Mutations in a nanobody against a Rieske domain protein

The target is a Rieske domain-containing protein from Chloroflexota.

Target sequence: MKNPTNEFELISFEELKRRKVATFEFRSPSFGLHDIAVFWDGTNVYALENACPHLFGALSDGIVRSGEVSCPLHGAMFDLATGKCTDSYTIDTTSYGIEVREGMVWVSAPEESRA

Starting nanobody, numbered sequentially rather than by an antibody scheme: EVQLVESGGGLVQPGRSLTLSCAASGFTYEVISMGWYRQAPGKQRELVAAIEGEETDYADSVKGRFTISRDNAKNSIYLQMNSLRPEDTALYYCARGLRVSPHRTRIVWGQGTQVTVSS

Structure prediction before any mutation:
């Protein structure tokens, strides 16, 4: 169940399309700081945790191909939509809900119980 | 919940050394990777060094000068910074990558410790 404070306006869609990849920091009430990479691949927008689980390689510096991004450090491949590590090099990362509304890109933090 | 506290920053002259420490408390999750980031004014946060098990990686700008290490008994990581240069001036953060569910990770960040290298 989504919390209304769990959605964040990031950037205009036109600017994202121009940049193709951008990073954002935002803070959610339950989990503190998030650092995400947002991708425009020509058709869809996607958002992932920017730091690869393996040694924190920045996915925003990775190569996007065929719905996946490769980590620049060791080449771990992640599905942009789901965060699944498709080559099993490391564990899955976190994908974020993302959509375009009224010309702006919005992100939703993943739902997680408070400890 | 995991809390990270950095220490060891300060003002030092070029060519000198510092050791940063980061202690963690309140942990309930499997730790995947740990590391140090830095951010200078007006610049993007950048990874400095990371460790996972015995595997390490370093930013090119610090290779041969900085060493990351861990002490699992103290639940801590360290950054030994030798031959410091003015361009190493930044706020230094430690970070932990935690497995918070079978298919999700989360990065937890410290508040940072300032390192200033100036004559």
């Amino acid at each position: 169940m989504k919390n209304p404070t769990n959605e964040f306006e990031l950037i205009s869609f036109e600017e994202l399309k121009r940049r193709k990849v951008a990073t954002f920091e935002f803070r959610s009430p339950s989990f503190g700081l998030h650092d995400i990479a947002v991708f425009w691949d020509g058709t869809n927008v996607y958002a992932l945790e920017n730091a690869c689980p393996h040694l924190f390689g920045a996915l925003s510096d990775g190569i996007v191909r065929s719905g996946e991004v490769s980590c620049p450090l060791h080449g771990a491949m992640f599905d942009l939509a789901t965060g699944k590590c498709t080559d099993s090099y490391t564990i899955d990362t976190t994908s974020y809900g993302i959509e375009v509304r009224e010309g702006m890109v919005w992100v939703s933090a993943p739902e997680e119980s408070r400890a | 919940e995991v809390q990270l506290v950095e220490s060891g920053g300060g003002l030092v002259q070029p060519g000198r050394s510092l050791t940063l420490s980061c202690a963690a408390s309140g942990f309930t999750y499997e730790v995947i990777s740990m590391g140090w980031y830095r951010q200078a004014p007006g610049k993007q946060r950048e990874l400095v060094a990371a460790i996972e098990g015995e595997e390490t990686d370093y930013a090119d700008s610090v290779k041969g000068r900085f060493t990351i290490s861990r002490d699992n008994a103290k639940n801590s990581i360290y950054l030994q910074m030798n031959s410091l240069r003015p361009e190493d001036t930044a706020l230094y953060y430690c970070a932990r990558g935690l497995r918070v569910s079978p298919h999700r990770t989360r990065i937890v960040w410290g508040q940072g410790t300032q390192v200033t290298v100036s004559s």

All structures and outcomes here are computed, and none has been confirmed by experiment.

1. What does E52->Y + I107->T do, when nanobody E52 in CDR2 contacts target H54 and L55, and I107 in CDR3 rests against target E49, A51 and F56? Prediction: The pair is deleterious. Y52 reaches target P53 and T90, while T107 trades its packing for hydrogen bonds to target E49. Lost hydrophobic contact may be the cost, but either mutation could be responsible.

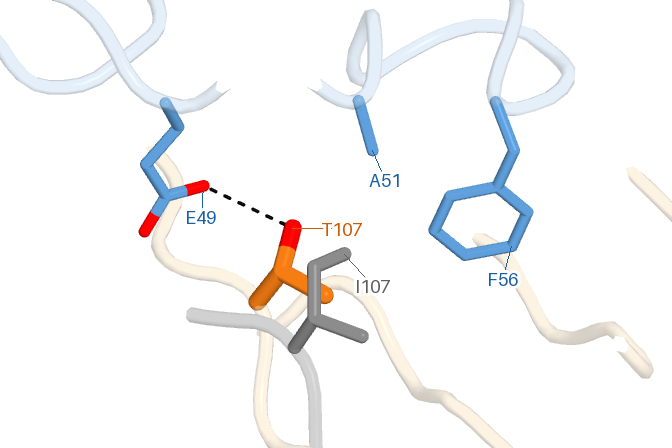
I107->T, with the old side chain gray, the new one orange, and target E49, A51 and F56 blue. These views use one predicted model apiece and draw its polar contacts as dashes; the text counts only contacts that most of the models share.

2. How does R104->P fare in CDR3, where the arginine hydrogen-bonds to the backbone of target E111? Prediction: It is expected to stabilize the complex, and this variant becomes the parent sequence. P104 lies against target D92 and T93, and its ring may hold the loop in a suitable shape.

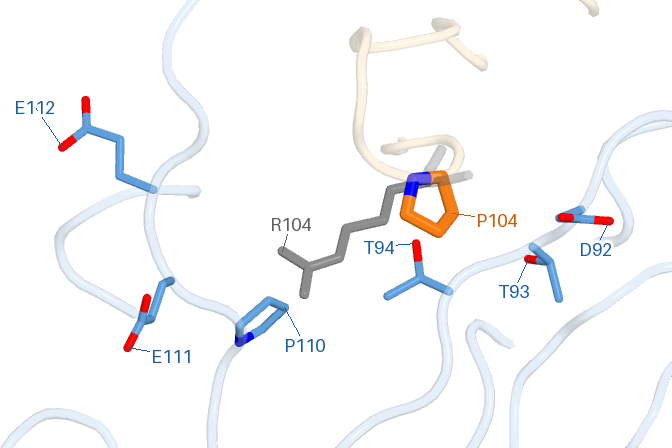
R104->P with target D92 to T94 and P110 to E112.

3. What follows from Y29->F + G35->H in CDR1, whose original residues only graze target A115 and F56, respectively? Prediction: The variant is far less likely to bind, by the model, which finds no reliable placement for it. Histidine may crowd the space beside target F56, though the mutations are not separated.

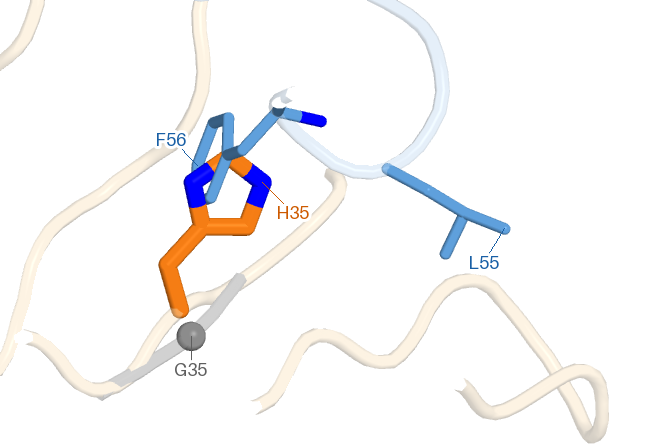
G35->H near target L55 and F56, with the variant superimposed on the parent's pose.

4. What about T105->A, at a CDR3 threonine that touches target P53 and I91? Prediction: The mutation is neutral and is not kept. Alanine preserves those contacts and the hydrogen bond from its backbone to target T94, so the threonine hydroxyl seems dispensable.

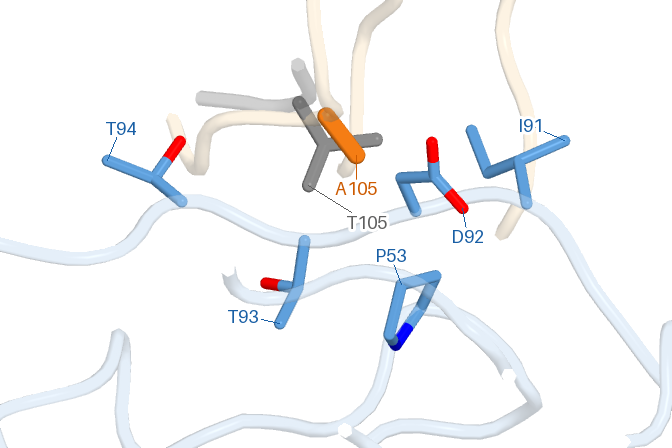
T105->A with target P53 and I91 to T94.

5. What if the same threonine, beside target P53 and I91, undergoes T105->H? Prediction: This is beneficial and enters the parent sequence. H105 keeps the packing and hydrogen-bonds to target E49, as the backbone of nanobody I107 now does too. The imidazole probably suits a spot where a nonpolar surface adjoins a carboxylate.

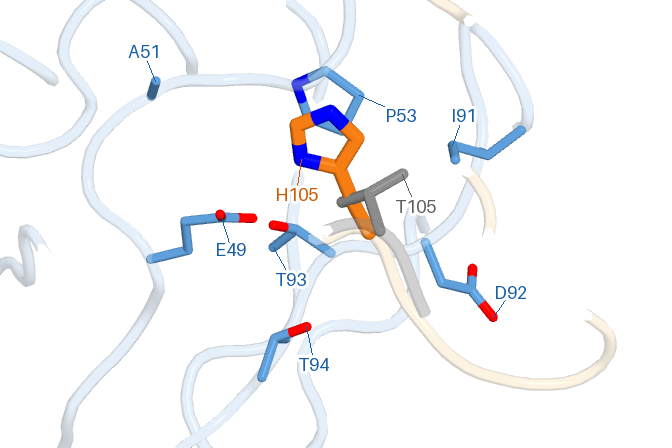
T105->H with target E49, P53, I91 and their neighbors.

6. How does the complex respond to I51->P, at a CDR2 residue in only marginal contact with target L55? Prediction: It is expected to be strongly destabilized, and no dependable binding arrangement emerges. Proline lacks a backbone NH and may distort the strand carrying nanobody A50 and E52.

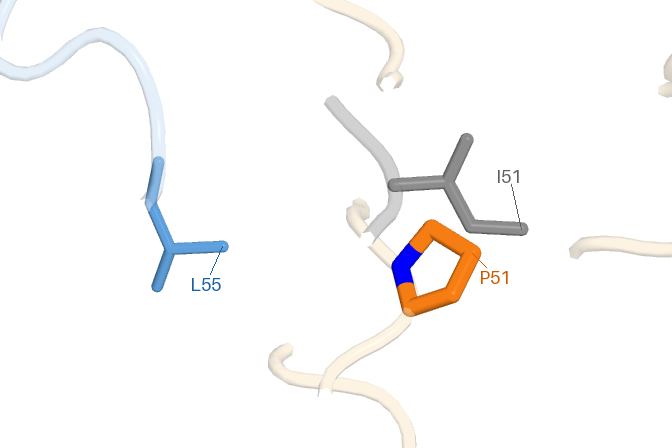
I51->P near target L55.

7. What comes of V100->I, at a CDR3 valine with no consistent target contact? Prediction: The effect is neutral, and the parent sequence stands. Isoleucine also finds no lasting partner, which may be why its extra methyl group makes little difference.

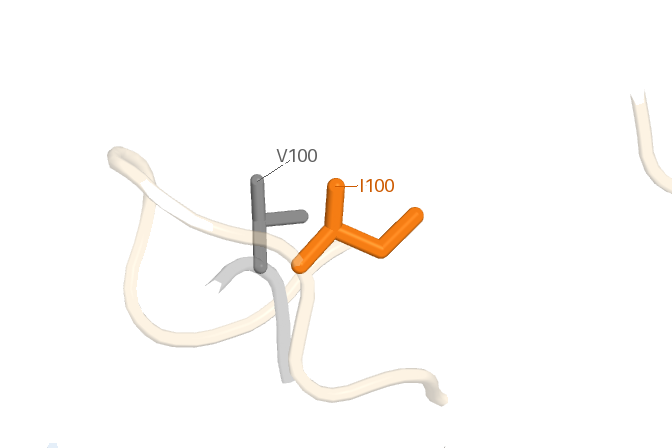
V100->I, with no target residue near enough to draw.

8. What happens with H105->S, given that the histidine contacts target E49, P53 and I91? Prediction: Binding is less likely, by the model. Serine retains the packing and hydrogen-bonds to target D92 and T93, but these bonds apparently do not make up for the one lost to E49.

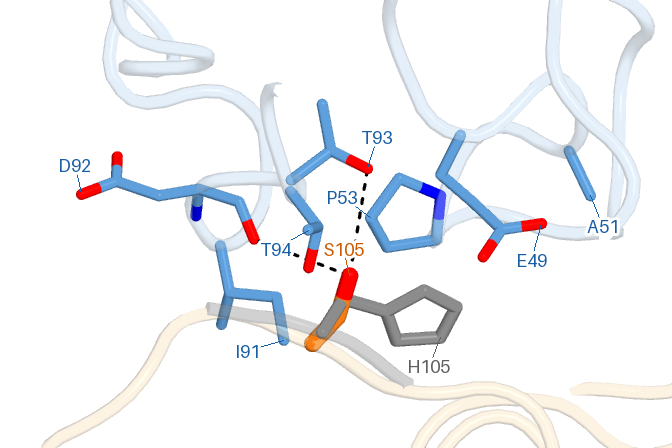
H105->S with target E49, P53 and I91 to T94.

9. How does H105->G compare, replacing the same partner of target E49? Prediction: It is deleterious. Glycine only skims the target, and the backbone of nanobody I107 also loses its bond to target E49. This suggests again that histidine's reach is useful.

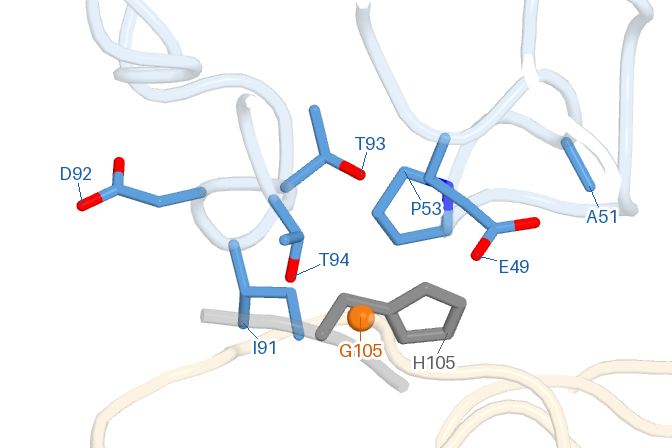
H105->G with target E49, P53, I91 and their neighbors.

10. What is the effect of G97->R + P104->Y in CDR3, where the glycine brushes target F56 and the proline meets target T93 and T94? Prediction: The pair is expected to destabilize the complex greatly. R97 forms a salt bridge with target E49, and Y104 contacts target F31 and A115, but nanobody S33 loses its hydrogen bonds to the target backbone. The added bulk may displace CDR1.

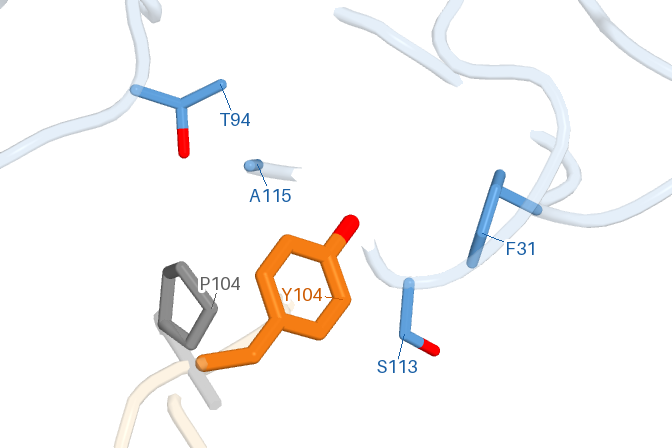
P104->Y with target F31, T94, S113 and A115, the parent superimposed on the new pose.

11. What does I51->W do at the isoleucine that grazes target L55? Prediction: It is strongly deleterious. Tryptophan hardly touches the target either, while nanobody I32, S33 and D57 lose contacts with target P53, L55 and L73, respectively. Position 51 usually faces the nanobody core, so a large ring may shift the surrounding loops.

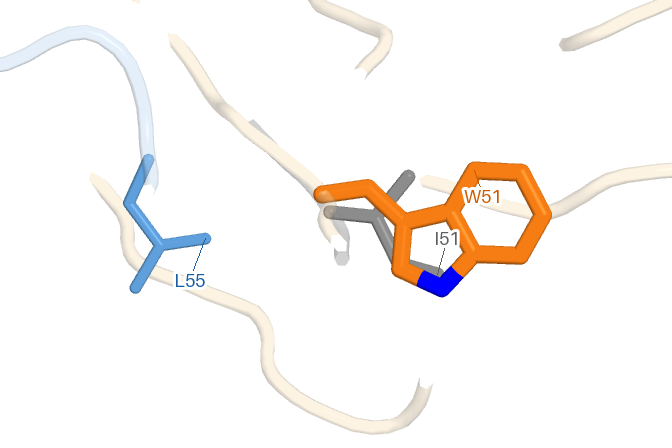
I51->W near target L55.

12. How does V100->I + R106->K fare in CDR3, where the valine has no regular partner and the arginine leans on target F31? Prediction: The variant is more likely to bind, by the model, and becomes the parent sequence. K106 touches target F31 and H34 and hydrogen-bonds to the backbone of target L33, while nanobody I100 and P102 also gather around F31. Since V100->I alone is neutral, the gain probably comes from lysine's fit or from the combination.

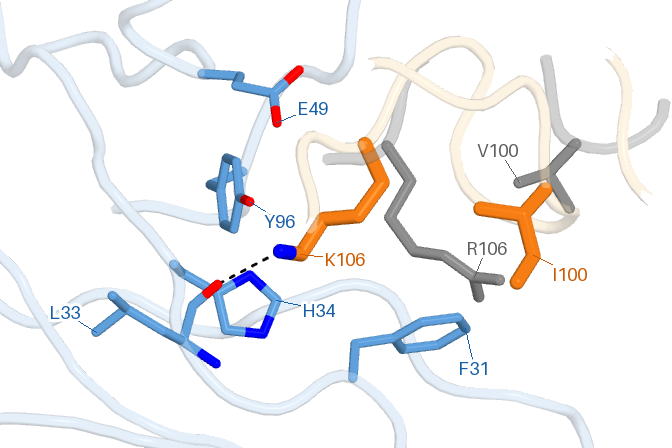
V100->I + R106->K with target F31, L33, H34, E49 and Y96.

13. What about S33->D + I51->L, when the CDR1 serine hydrogen-bonds to the backbone of target P53 and L55, and the isoleucine scarcely reaches L55? Prediction: Together they are deleterious. D33 still touches target F56 but loses those bonds, and L51 remains peripheral. A charged aspartate cannot donate hydrogen bonds as serine does, a plausible cause, although leucine may contribute.

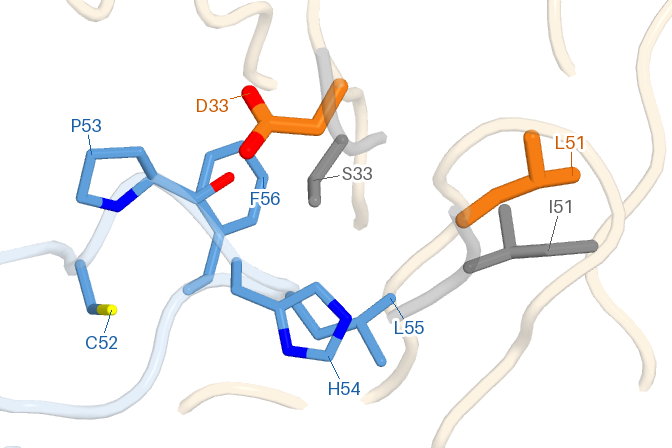
S33->D + I51->L with target C52 to F56.

14. What results from S101->F, at a CDR3 serine that lightly brushes target F31? Prediction: Modelled binding is essentially unchanged, and the mutation is not retained. The ring makes only glancing contact with target F31 and E112, probably burying little surface.

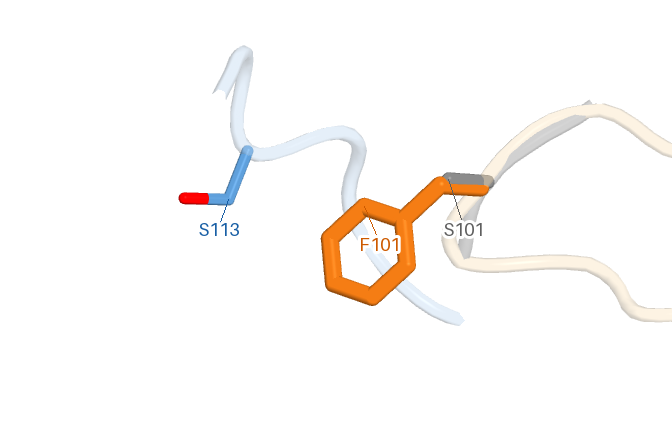
S101->F near target S113.

15. How does A50->V + P102->K play out, with the CDR2 alanine against target L55 and the CDR3 proline against target F31 and P110 to E112? Prediction: Binding becomes much less likely, by the model. V50 adds contact with target F56, but K102 has no stable partner and nanobody I100 leaves target F31. A loosened CDR3 or crowding by valine could explain this.

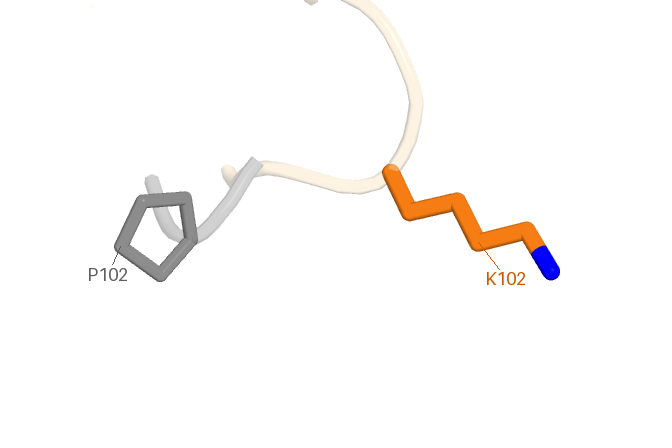
P102->K, with the parent superimposed on the new pose and no target residue near enough to draw.

16. What does G97->S do at the glycine that just reaches target F56? Prediction: It is strongly deleterious. Serine presses against F56, and nanobody P102 and H103 lose contacts with target P110. These modest shifts do not fully explain the effect, and the loop may depend on glycine's small size or backbone freedom.

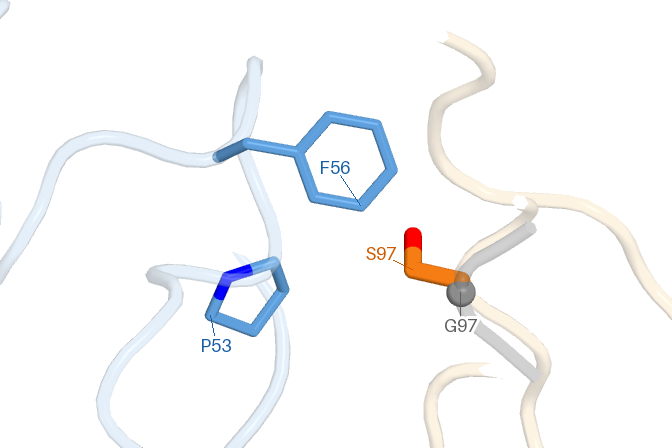
G97->S with target P53 and F56.

17. What follows from E55->P + K106->S, when the CDR2 glutamate hydrogen-bonds to target H54 and the lysine engages target F31, L33 and H34? Prediction: Severe destabilization is expected, and the model cannot place the nanobody with confidence. Neither replacement seems able to reproduce the old contacts, but their separate effects are unknown.

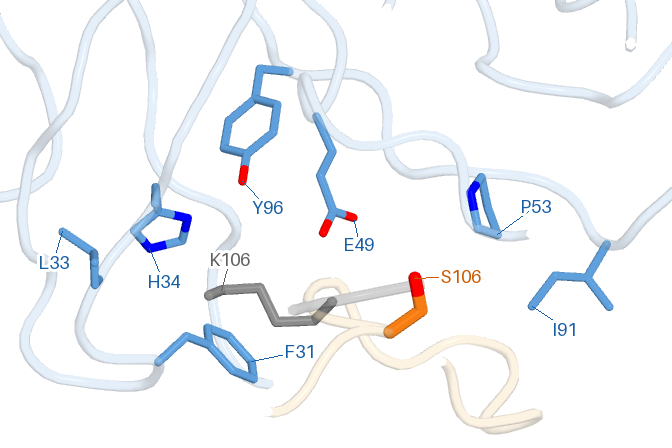
K106->S with target F31, L33, H34 and nearby residues.

The best design is variant 12, carrying V100->I + R104->P + T105->H + R106->K. It is predicted to be far more likely to bind than the starting nanobody, with a confidently modelled interface.

Final sequence: EVQLVESGGGLVQPGRSLTLSCAASGFTYEVISMGWYRQAPGKQRELVAAIEGEETDYADSVKGRFTISRDNAKNSIYLQMNSLRPEDTALYYCARGLRISPHPHKIVWGQGTQVTVSS

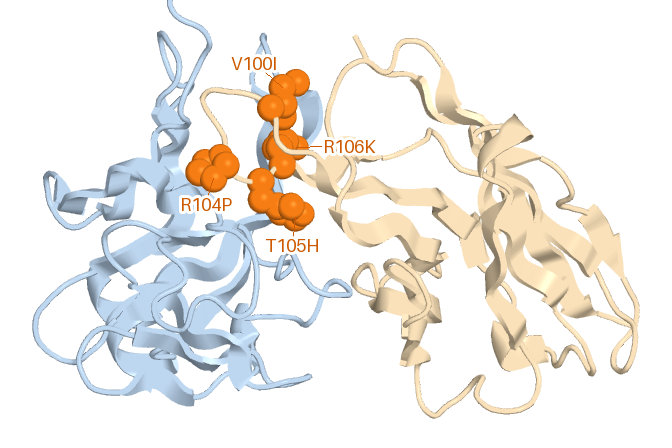
The final complex, with the target pale blue, the nanobody pale orange and the mutated side chains as orange spheres.

The predictions favor a binder that surrounds the target's P53 to F56 loop with nonpolar and aromatic side chains, here I32, Y37, L47, A50 and I107, while S33 hydrogen-bonds to that loop's backbone. In CDR3 they favor proline at 104, against target D92 to T94, and histidine at 105, long enough to reach target E49. Nanobody K106, together with I100 and P102, encloses target F31.

They also favor keeping nanobody I51 and G97, although both hardly touch the target. The clearest things to avoid are proline or tryptophan at 51, even a small side chain such as serine at 97, and serine or glycine at 105. Aspartate at 33, histidine at 35, lysine at 102 and threonine at 107 also look unfavorable, but that evidence comes only from paired mutations.